The starting design is a 116-residue nanobody modelled against a toxin from Campylobacterales, possibly just one domain of it. Every structure and binding effect described here is computed rather than measured.

Target: MEFVYDKKKNQILFEQRGLTFEQAIEIIAEEGVLLDFQHPNTEEYPNQKIMVISIDHYPHCIPYVMDGEKFILKTIFKDRRFKYLLEETDED

Starting nanobody: EVKLVESGGGLVQPGGSLRLSCAASGSTEPFLILGWYRQTPGKQRDLVADILVAGVARYGDSVKGRFTISRDNTKNTVYLQMNSLKPEDTAVYYCYGDLFTGAKYWGQGTQVTVSS

Backbone model:
């Protein structure tokens, strides 16, 4: 599995959000993803998919495109709408 | 303009079933989240069930095992199959949609009454 990302974008992510693509890649490798789905806006983003992972117990979305076998990562952002995927279900 | 239109509400006896439908129009993309909330007079709207575009559903505790949510992304439509209905399920049921961009939409509501 090969991941590719823009080095300048990675620096901006670190400076602005304290996040790096290397950190995300390590989490994907060790813990896996919570979801992986096609971007709903297929008119504007026909080839883009979204991975959801947990960073510091909070859901983050990682938009990406495929180039052959390569995962080209675009960015990383928090999205609270996926928080329930991290919560335990109350069971009887 | 984006609109959510509910259908399928009505009066049913305890133990009965109803199927709610909600059709979304005016959006060029499927909603990230489609679902159902319900409200009784004097109370806030409570989550009944919702479902992600990826097909992952969640349910409120009081309906788990009795209600099933599903969606048809090609029709931008969500369904709620309500089985083993109880008087406590009586409420106005609202369709709810959340686009990936975070824009949120509510339907007008459909009344469900469970009574003998």
């Amino acid at each position: 599995m090969e991941f590719v990302y823009d080095k300048k974008k990675n620096q901006i992510l670190f400076e602005q959000r304290g996040l790096t693509f290397e950190q995300a890649i390590e989490i994907i490798a060790e813990e896996g993803v919570l979801l992986d789905f096609q971007h709903p806006n297929t008119e504007e983003y026909p080839n883009q998919k979204i991975m959801v992972i947990s960073i510091d117990h909070y859901p983050h979305c990682i938009p990406y495109v495929m180039d052959g076998e390569k995962f080209i990562l675009k960015t990383i952002f928090k999205d609270r709408r996926f928080k329930y995927l991290l919560e335990e279900t109350d069971e009887d | 303009e984006v609109k959510l239109v509910e259908s399928g509400g009505g009066l049913v006896q305890p133990g009965g079933s109803l199927r709610l439908s909600c059709a979304a129009s005016g959006s060029t993309e499927p909603f990230l989240i489609l679902g159902w909330y319900r409200q009784t007079p004097g109370k806030q709207r409570d989550l009944v069930a919702d479902i992600l575009v990826a097909g992952v559903a969640r349910y409120g505790d009081s309906v788990k095992g009795r209600f099933t949510i599903s969606r048809d992304n090609t029709k931008n439509t969500v369904y709620l199959q309500m089985n083993s209905l109880k008087p406590e399920d009586t409420a106005v049921y609202y369709c709810y949609g959340d686009l990936f961009t975070g824009a949120k939409y509510w339907g007008q509501g459909t009344q469900v009454t469970v009574s003998s």

Numbering is sequential along each chain, not an antibody scheme. The binder's CDR1 spans target N41, F37, R81 and F82, while CDR2 lies against the target's aromatic F37, F82 and Y84. In CDR3, D98 forms a salt bridge with target R81, and F100 sits among target H39, P40, I50 and F77. Each candidate is made from the best design so far, called the parent.

## Candidate 1: L32F+L52V

Binder L32 in CDR1 touches target F37, R81 and F82, and L52 in CDR2 meets target F82 and Y84. In the L32F+L52V variant, the predicted hold on the target is much weaker. No reliable pose emerges. A ring at 32 may crowd the site while valine at 52 falls short, but their effects cannot be separated.

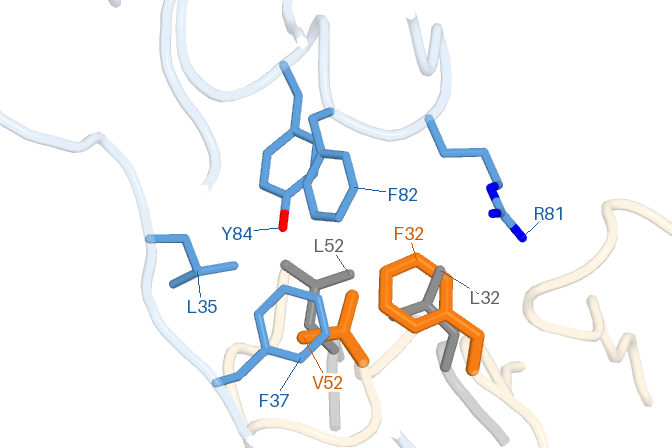
L32F+L52V near target F37, R81, F82 and Y84, with old side chains gray, new ones orange and target residues blue. Throughout, dashed lines are the polar contacts of just the one model drawn; only those that persist from model to model count as bonds in the text.

## Candidate 2: L52F+R58L

Both CDR2 residues lean on target Y84, and L52 also reaches target F82. With L52F+R58L, the modelled association seems to deteriorate sharply. The binder's placement becomes uncertain, which suggests that extra hydrophobicity alone does not satisfy this aromatic patch.

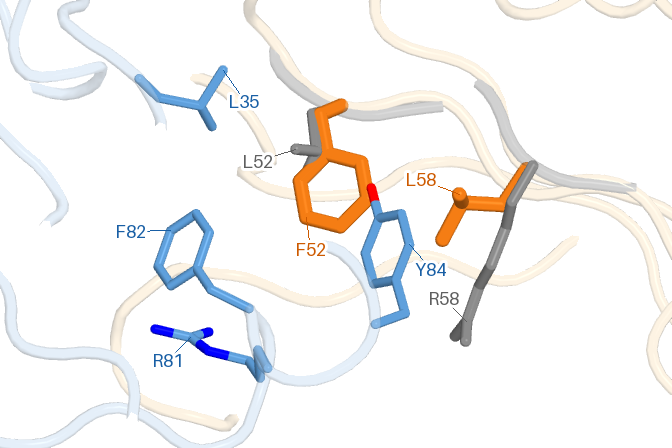
L52F+R58L overlaid on the parent's pose, beside target F82 and Y84.

## Candidate 3: I33D+L52M

I33 in CDR1 rests against target R81, and binder L52 against target F82 and Y84. What I33D+L52M does to predicted binding is weaken it greatly. There is no dependable complex to inspect. Aspartate could in principle pair with arginine, but losing isoleucine's nonpolar surface may cost more, and methionine may contribute too.

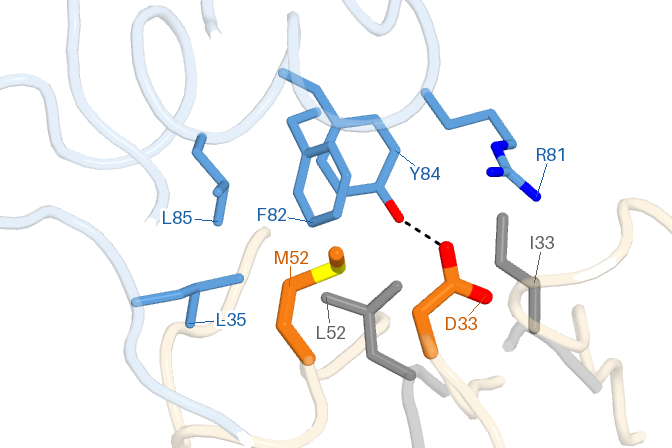
I33D+L52M with target R81, F82 and Y84.

## Candidate 4: E29M

E29 in CDR1 lies against target N41 and hydrogen-bonds to it. Applied to the parent, E29M disfavors binding in the model. Methionine touches target P40 and N41 without the hydrogen bond. Elsewhere, binder A54 picks up target L35 and binder F100 loses target F77. The added nonpolar contact apparently does not repay those losses.

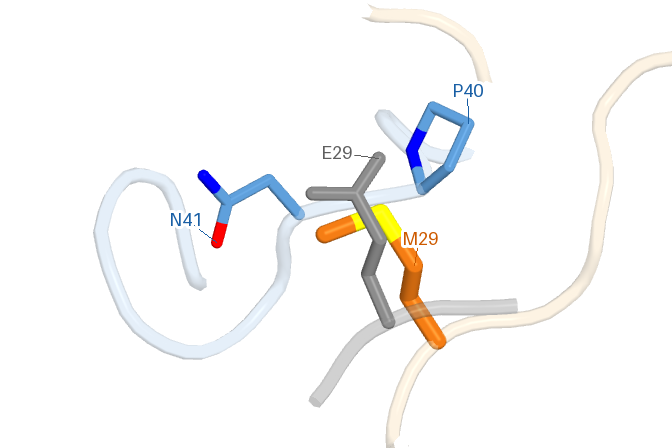
E29M beside target P40 and N41.

## Candidate 5: I33N+L52F

Binder I33 and L52 contact a helical stretch of the target, the first at R81 and the second at F82 and Y84. I33N+L52F is predicted to weaken binding severely. The model cannot place this binder with confidence. Both candidates containing L52F fare badly, so the ring may be too bulky, though neither tests it alone.

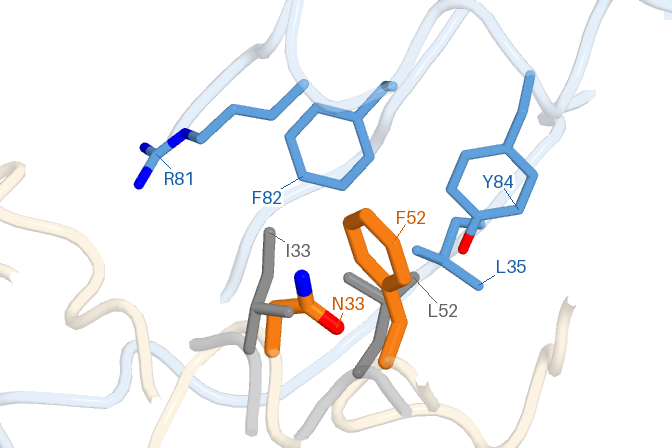
I33N+L52F near target R81, F82 and Y84.

## Candidate 6: R58Y+F100L

Binder R58 touches target Y84, while F100 nestles among target H39, P40, I50 and F77 and makes a backbone hydrogen bond to target R81. The prediction for R58Y+F100L is badly impaired binding, with no trustworthy pose. Leucine may underfill the space the ring occupied, although the tyrosine could also be responsible.

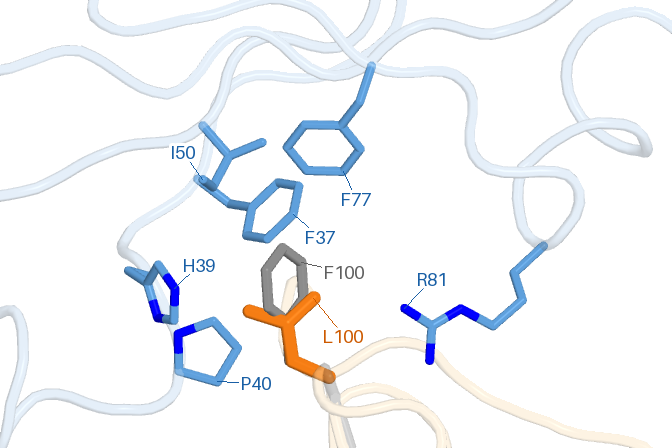
F100L laid onto the parent's pose, among target H39, P40, I50 and F77.

## Candidate 7: L52R+V53L

In CDR2, L52 contacts target F82 and Y84, and V53 contacts target F37. In the L52R+V53L variant, the binder's computed hold is far weaker. Its position is unresolved, but pushing a charge into a nonpolar contact while enlarging the neighbor plausibly spoils the fit.

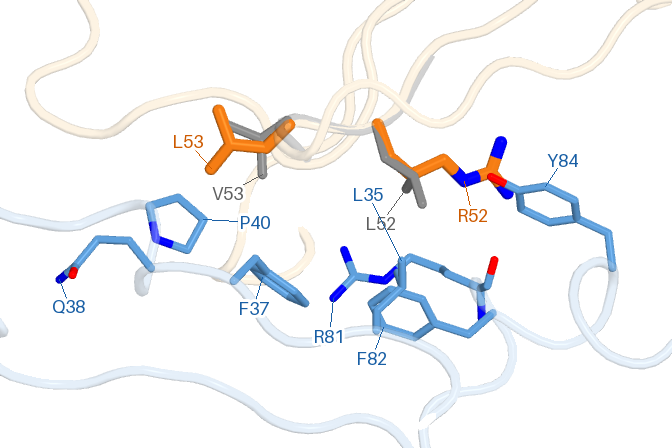
L52R+V53L superimposed on the parent's pose, near target F37, F82 and Y84.

## Candidate 8: P30K+F100Y

P30 in CDR1 only grazes target P40, and binder F100 occupies the pocket of target H39, P40, I50 and F77. With P30K+F100Y, the predicted association seems to improve, and this becomes the parent.

K30 now lies against target P40, and their backbones share a hydrogen bond. Y100 keeps the old contacts except target F77, and binder E29 loses its hydrogen bond to target N41. Proline lacks a backbone NH and restricts loop shape, so removing it may explain the gain, though the substitutions arrive together.

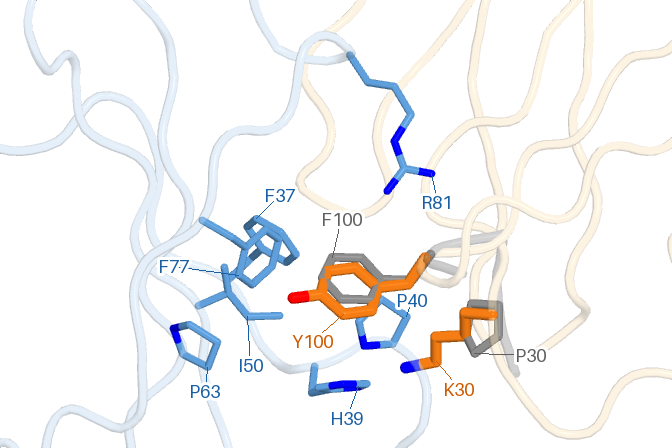
P30K+F100Y with target H39, P40, I50 and F77.

## Candidate 9: D98Y+Y100V

Binder D98 pairs with target R81, and Y100 contacts target H39, P40 and I50. D98Y+Y100V has the computed effect of weakening binding drastically. No convincing pose remains. Removing both a charge partner and a pocket-filling ring probably leaves CDR3 with little to hold it in place.

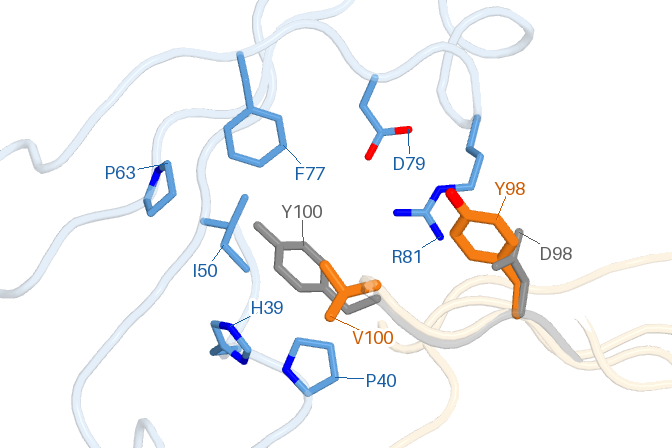
D98Y+Y100V overlaid on the parent's pose, near target H39, P40, I50 and R81.

## Candidate 10: T101S

T101 in CDR3 has no consistent contact with the target. Applied to the parent, T101S is roughly neutral for predicted binding and is not carried forward. Serine finds no steady partner either, although binder E29 regains its hydrogen bond to target N41. Threonine's methyl group seems to matter little here.

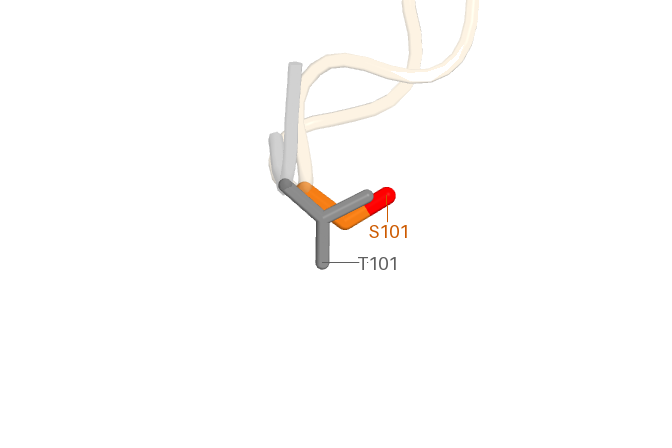
T101S, with no target residue close enough to draw.

## Candidate 11: L52I+A54F

Binder L52 meets target F82 and Y84, and A54, also in CDR2, sits against target F37. L52I+A54F is predicted to weaken binding by a wide margin. With the pose uncertain, the cause is a guess: phenylalanine may not fit where a methyl did, and isoleucine branches closer to the backbone than leucine.

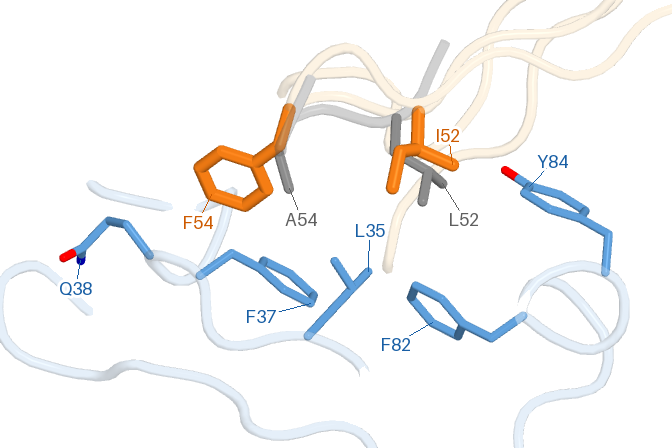
L52I+A54F beside target F37, F82 and Y84.

## Candidate 12: Y100N

The ring of binder Y100 lies against target H39, P40 and I50. For Y100N, the model gives heavily impaired binding and no settled placement. This single substitution isolates position 100, where a short polar amide presumably cannot replace a ring's broad surface in a largely nonpolar pocket.

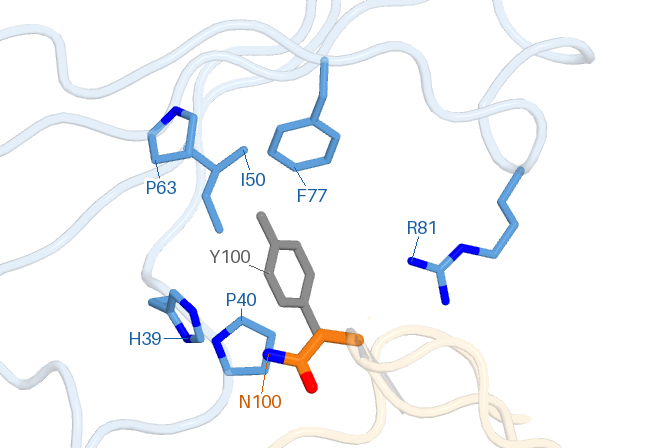
Y100N laid onto the parent's pose, among target H39, P40, I50 and F77.

## Candidate 13: A54G

Binder A54 touches F37 on a target strand. In the A54G variant, the expected hold on the target is much weaker, and no reliable complex is found. Glycine removes the methyl and frees the backbone, so lost packing, a looser CDR2 or both could be the cause.

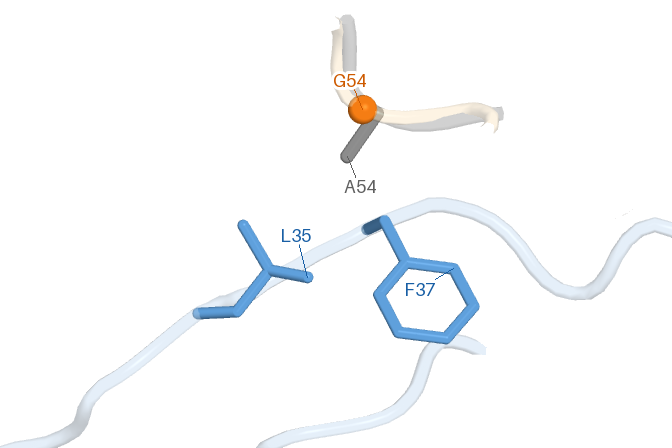
A54G near target L35 and F37.

## Candidate 14: V56W+R58I

In this parent's CDR2, V56 just brushes target L35, Y84 and L85, while R58 rests on target Y84. With V56W+R58I, the computed association seems to deteriorate severely. The new contacts cannot be read reliably. Tryptophan may need more room than exists, and isoleucine cannot lie along a ring as arginine can.

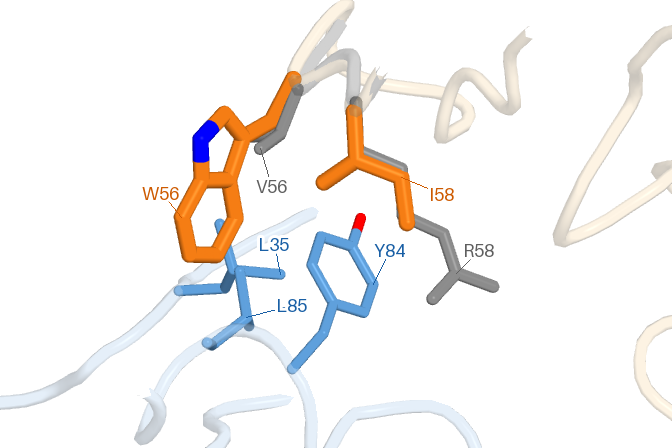
V56W+R58I superimposed on the parent's pose, beside target L35, Y84 and L85.

## Candidate 15: D98E+L99Y

Both CDR3 residues engage target R81, D98 by a salt bridge and L99 by a backbone hydrogen bond. What D98E+L99Y does to modelled binding is weaken it greatly. Both links survive, but binder Y100 loses target I50 and now touches and hydrogen-bonds to target N41. The longer acid or the new tyrosine may shift CDR3, drawing the ring at 100 partly out of its pocket.

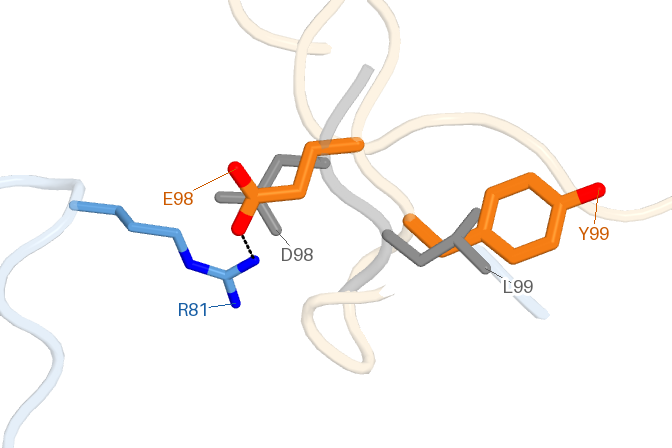
D98E+L99Y with target R81.

## Candidate 16: Y100R

Binder Y100 contacts target H39, P40 and I50, with a backbone hydrogen bond to target R81. Applied to the parent, Y100R strongly disfavors predicted binding and leaves no credible pose. Size alone is apparently insufficient, since arginine brings a charge to nonpolar surroundings, near the target's positive R81.

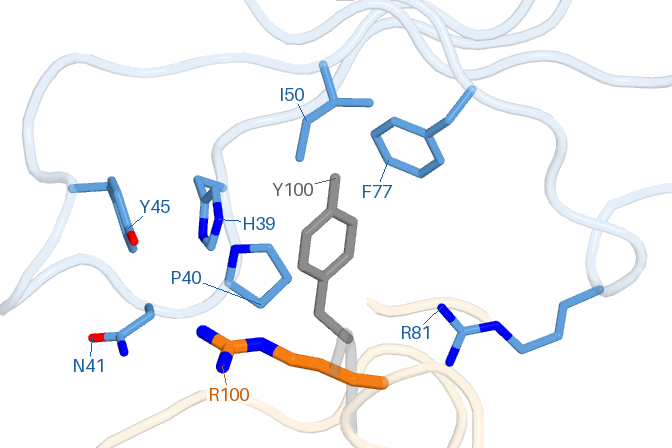
Y100R overlaid on the parent's pose, near target H39, P40, I50 and R81.

## Candidate 17: L99F

Binder L99 engages the target through a backbone hydrogen bond to R81. L99F is predicted to strengthen binding and joins the parent. F99 keeps that bond and adds no target contact itself, but binder T28 and E29 gain hydrogen bonds to target E43 and N41, respectively.

The local contacts do not explain the gain, which may come indirectly from loop shape. If so, candidate 15's poor result would trace to D98E or to tyrosine's hydroxyl.

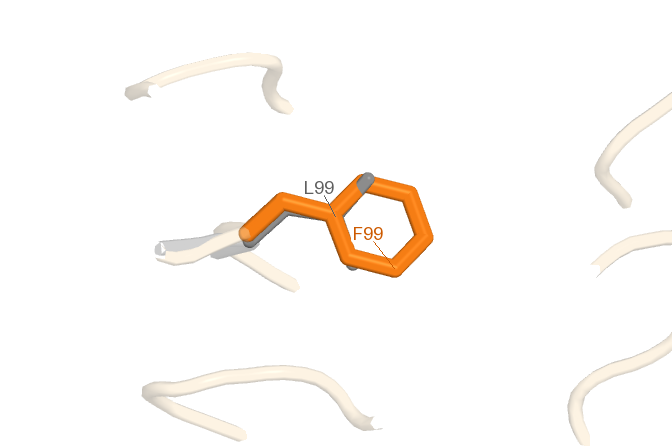
L99F, with no target residue near enough to be shown.

## Candidate 18: Y100F+T101S

Binder Y100 sits against target H39, P40 and I50, while T101 has no steady target partner. The model's verdict on Y100F+T101S is improved binding, and both substitutions are kept. F100 retains those contacts and the backbone bond to target R81, and adds target C61 and F77. S101 still has no regular contact.

Because T101S alone was about neutral in an earlier parent, Y100F is the likelier cause. Without the hydroxyl, the ring probably settles better into the nonpolar pocket.

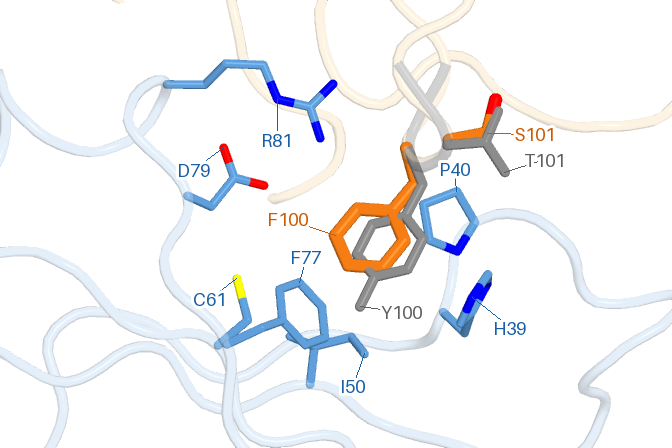
Y100F+T101S with target H39, P40, I50, C61 and F77.

## The resulting design

Candidate 18 is the best overall, with far better predicted binding than the start. Its net substitutions are P30K+L99F+T101S, as position 100 has returned to phenylalanine.

Final nanobody: EVKLVESGGGLVQPGGSLRLSCAASGSTEKFLILGWYRQTPGKQRDLVADILVAGVARYGDSVKGRFTISRDNTKNTVYLQMNSLKPEDTAVYYCYGDFFSGAKYWGQGTQVTVSS

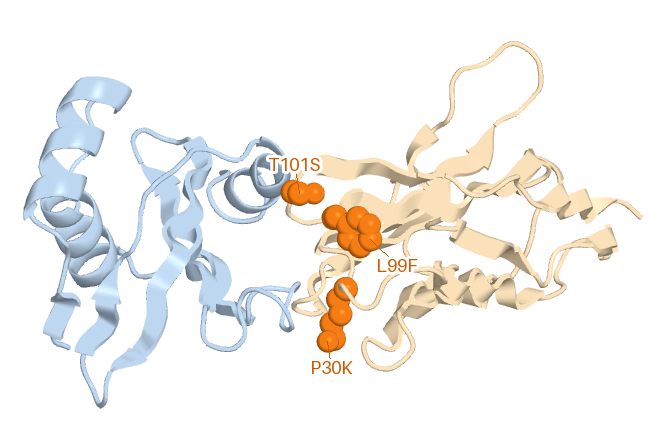
The whole final complex, with the target pale blue, the binder pale orange and side chains that differ from the start as orange spheres.

## What this target wants

The predictions favor an aromatic ring at binder position 100, preferably phenylalanine, against target H39, P40, I50, C61 and F77. Tyrosine is tolerated, while asparagine and arginine are strongly disfavored. Target R81 is held by binder D98's salt bridge, backbone bonds from 99 and 100, and the nonpolar L32 and I33. Phenylalanine is preferred over leucine at 99, and 101 accepts serine or threonine.

Along the target's P40 to E43 loop, the models favor hydrogen bonding from binder T28, E29 and the backbone at 30. Lysine serves at 30, but nothing shows that its charge matters.

Against target F37, F82 and Y84, they favor the original CDR2 residues L52, V53, A54 and R58. Every candidate altering that loop fares far worse, though only A54G is tested alone. For predicted binding, the things to avoid are glycine at 54, methionine at 29, losing the ring at 100 and, more tentatively, adding bulk to CDR2, making 33 polar or replacing D98.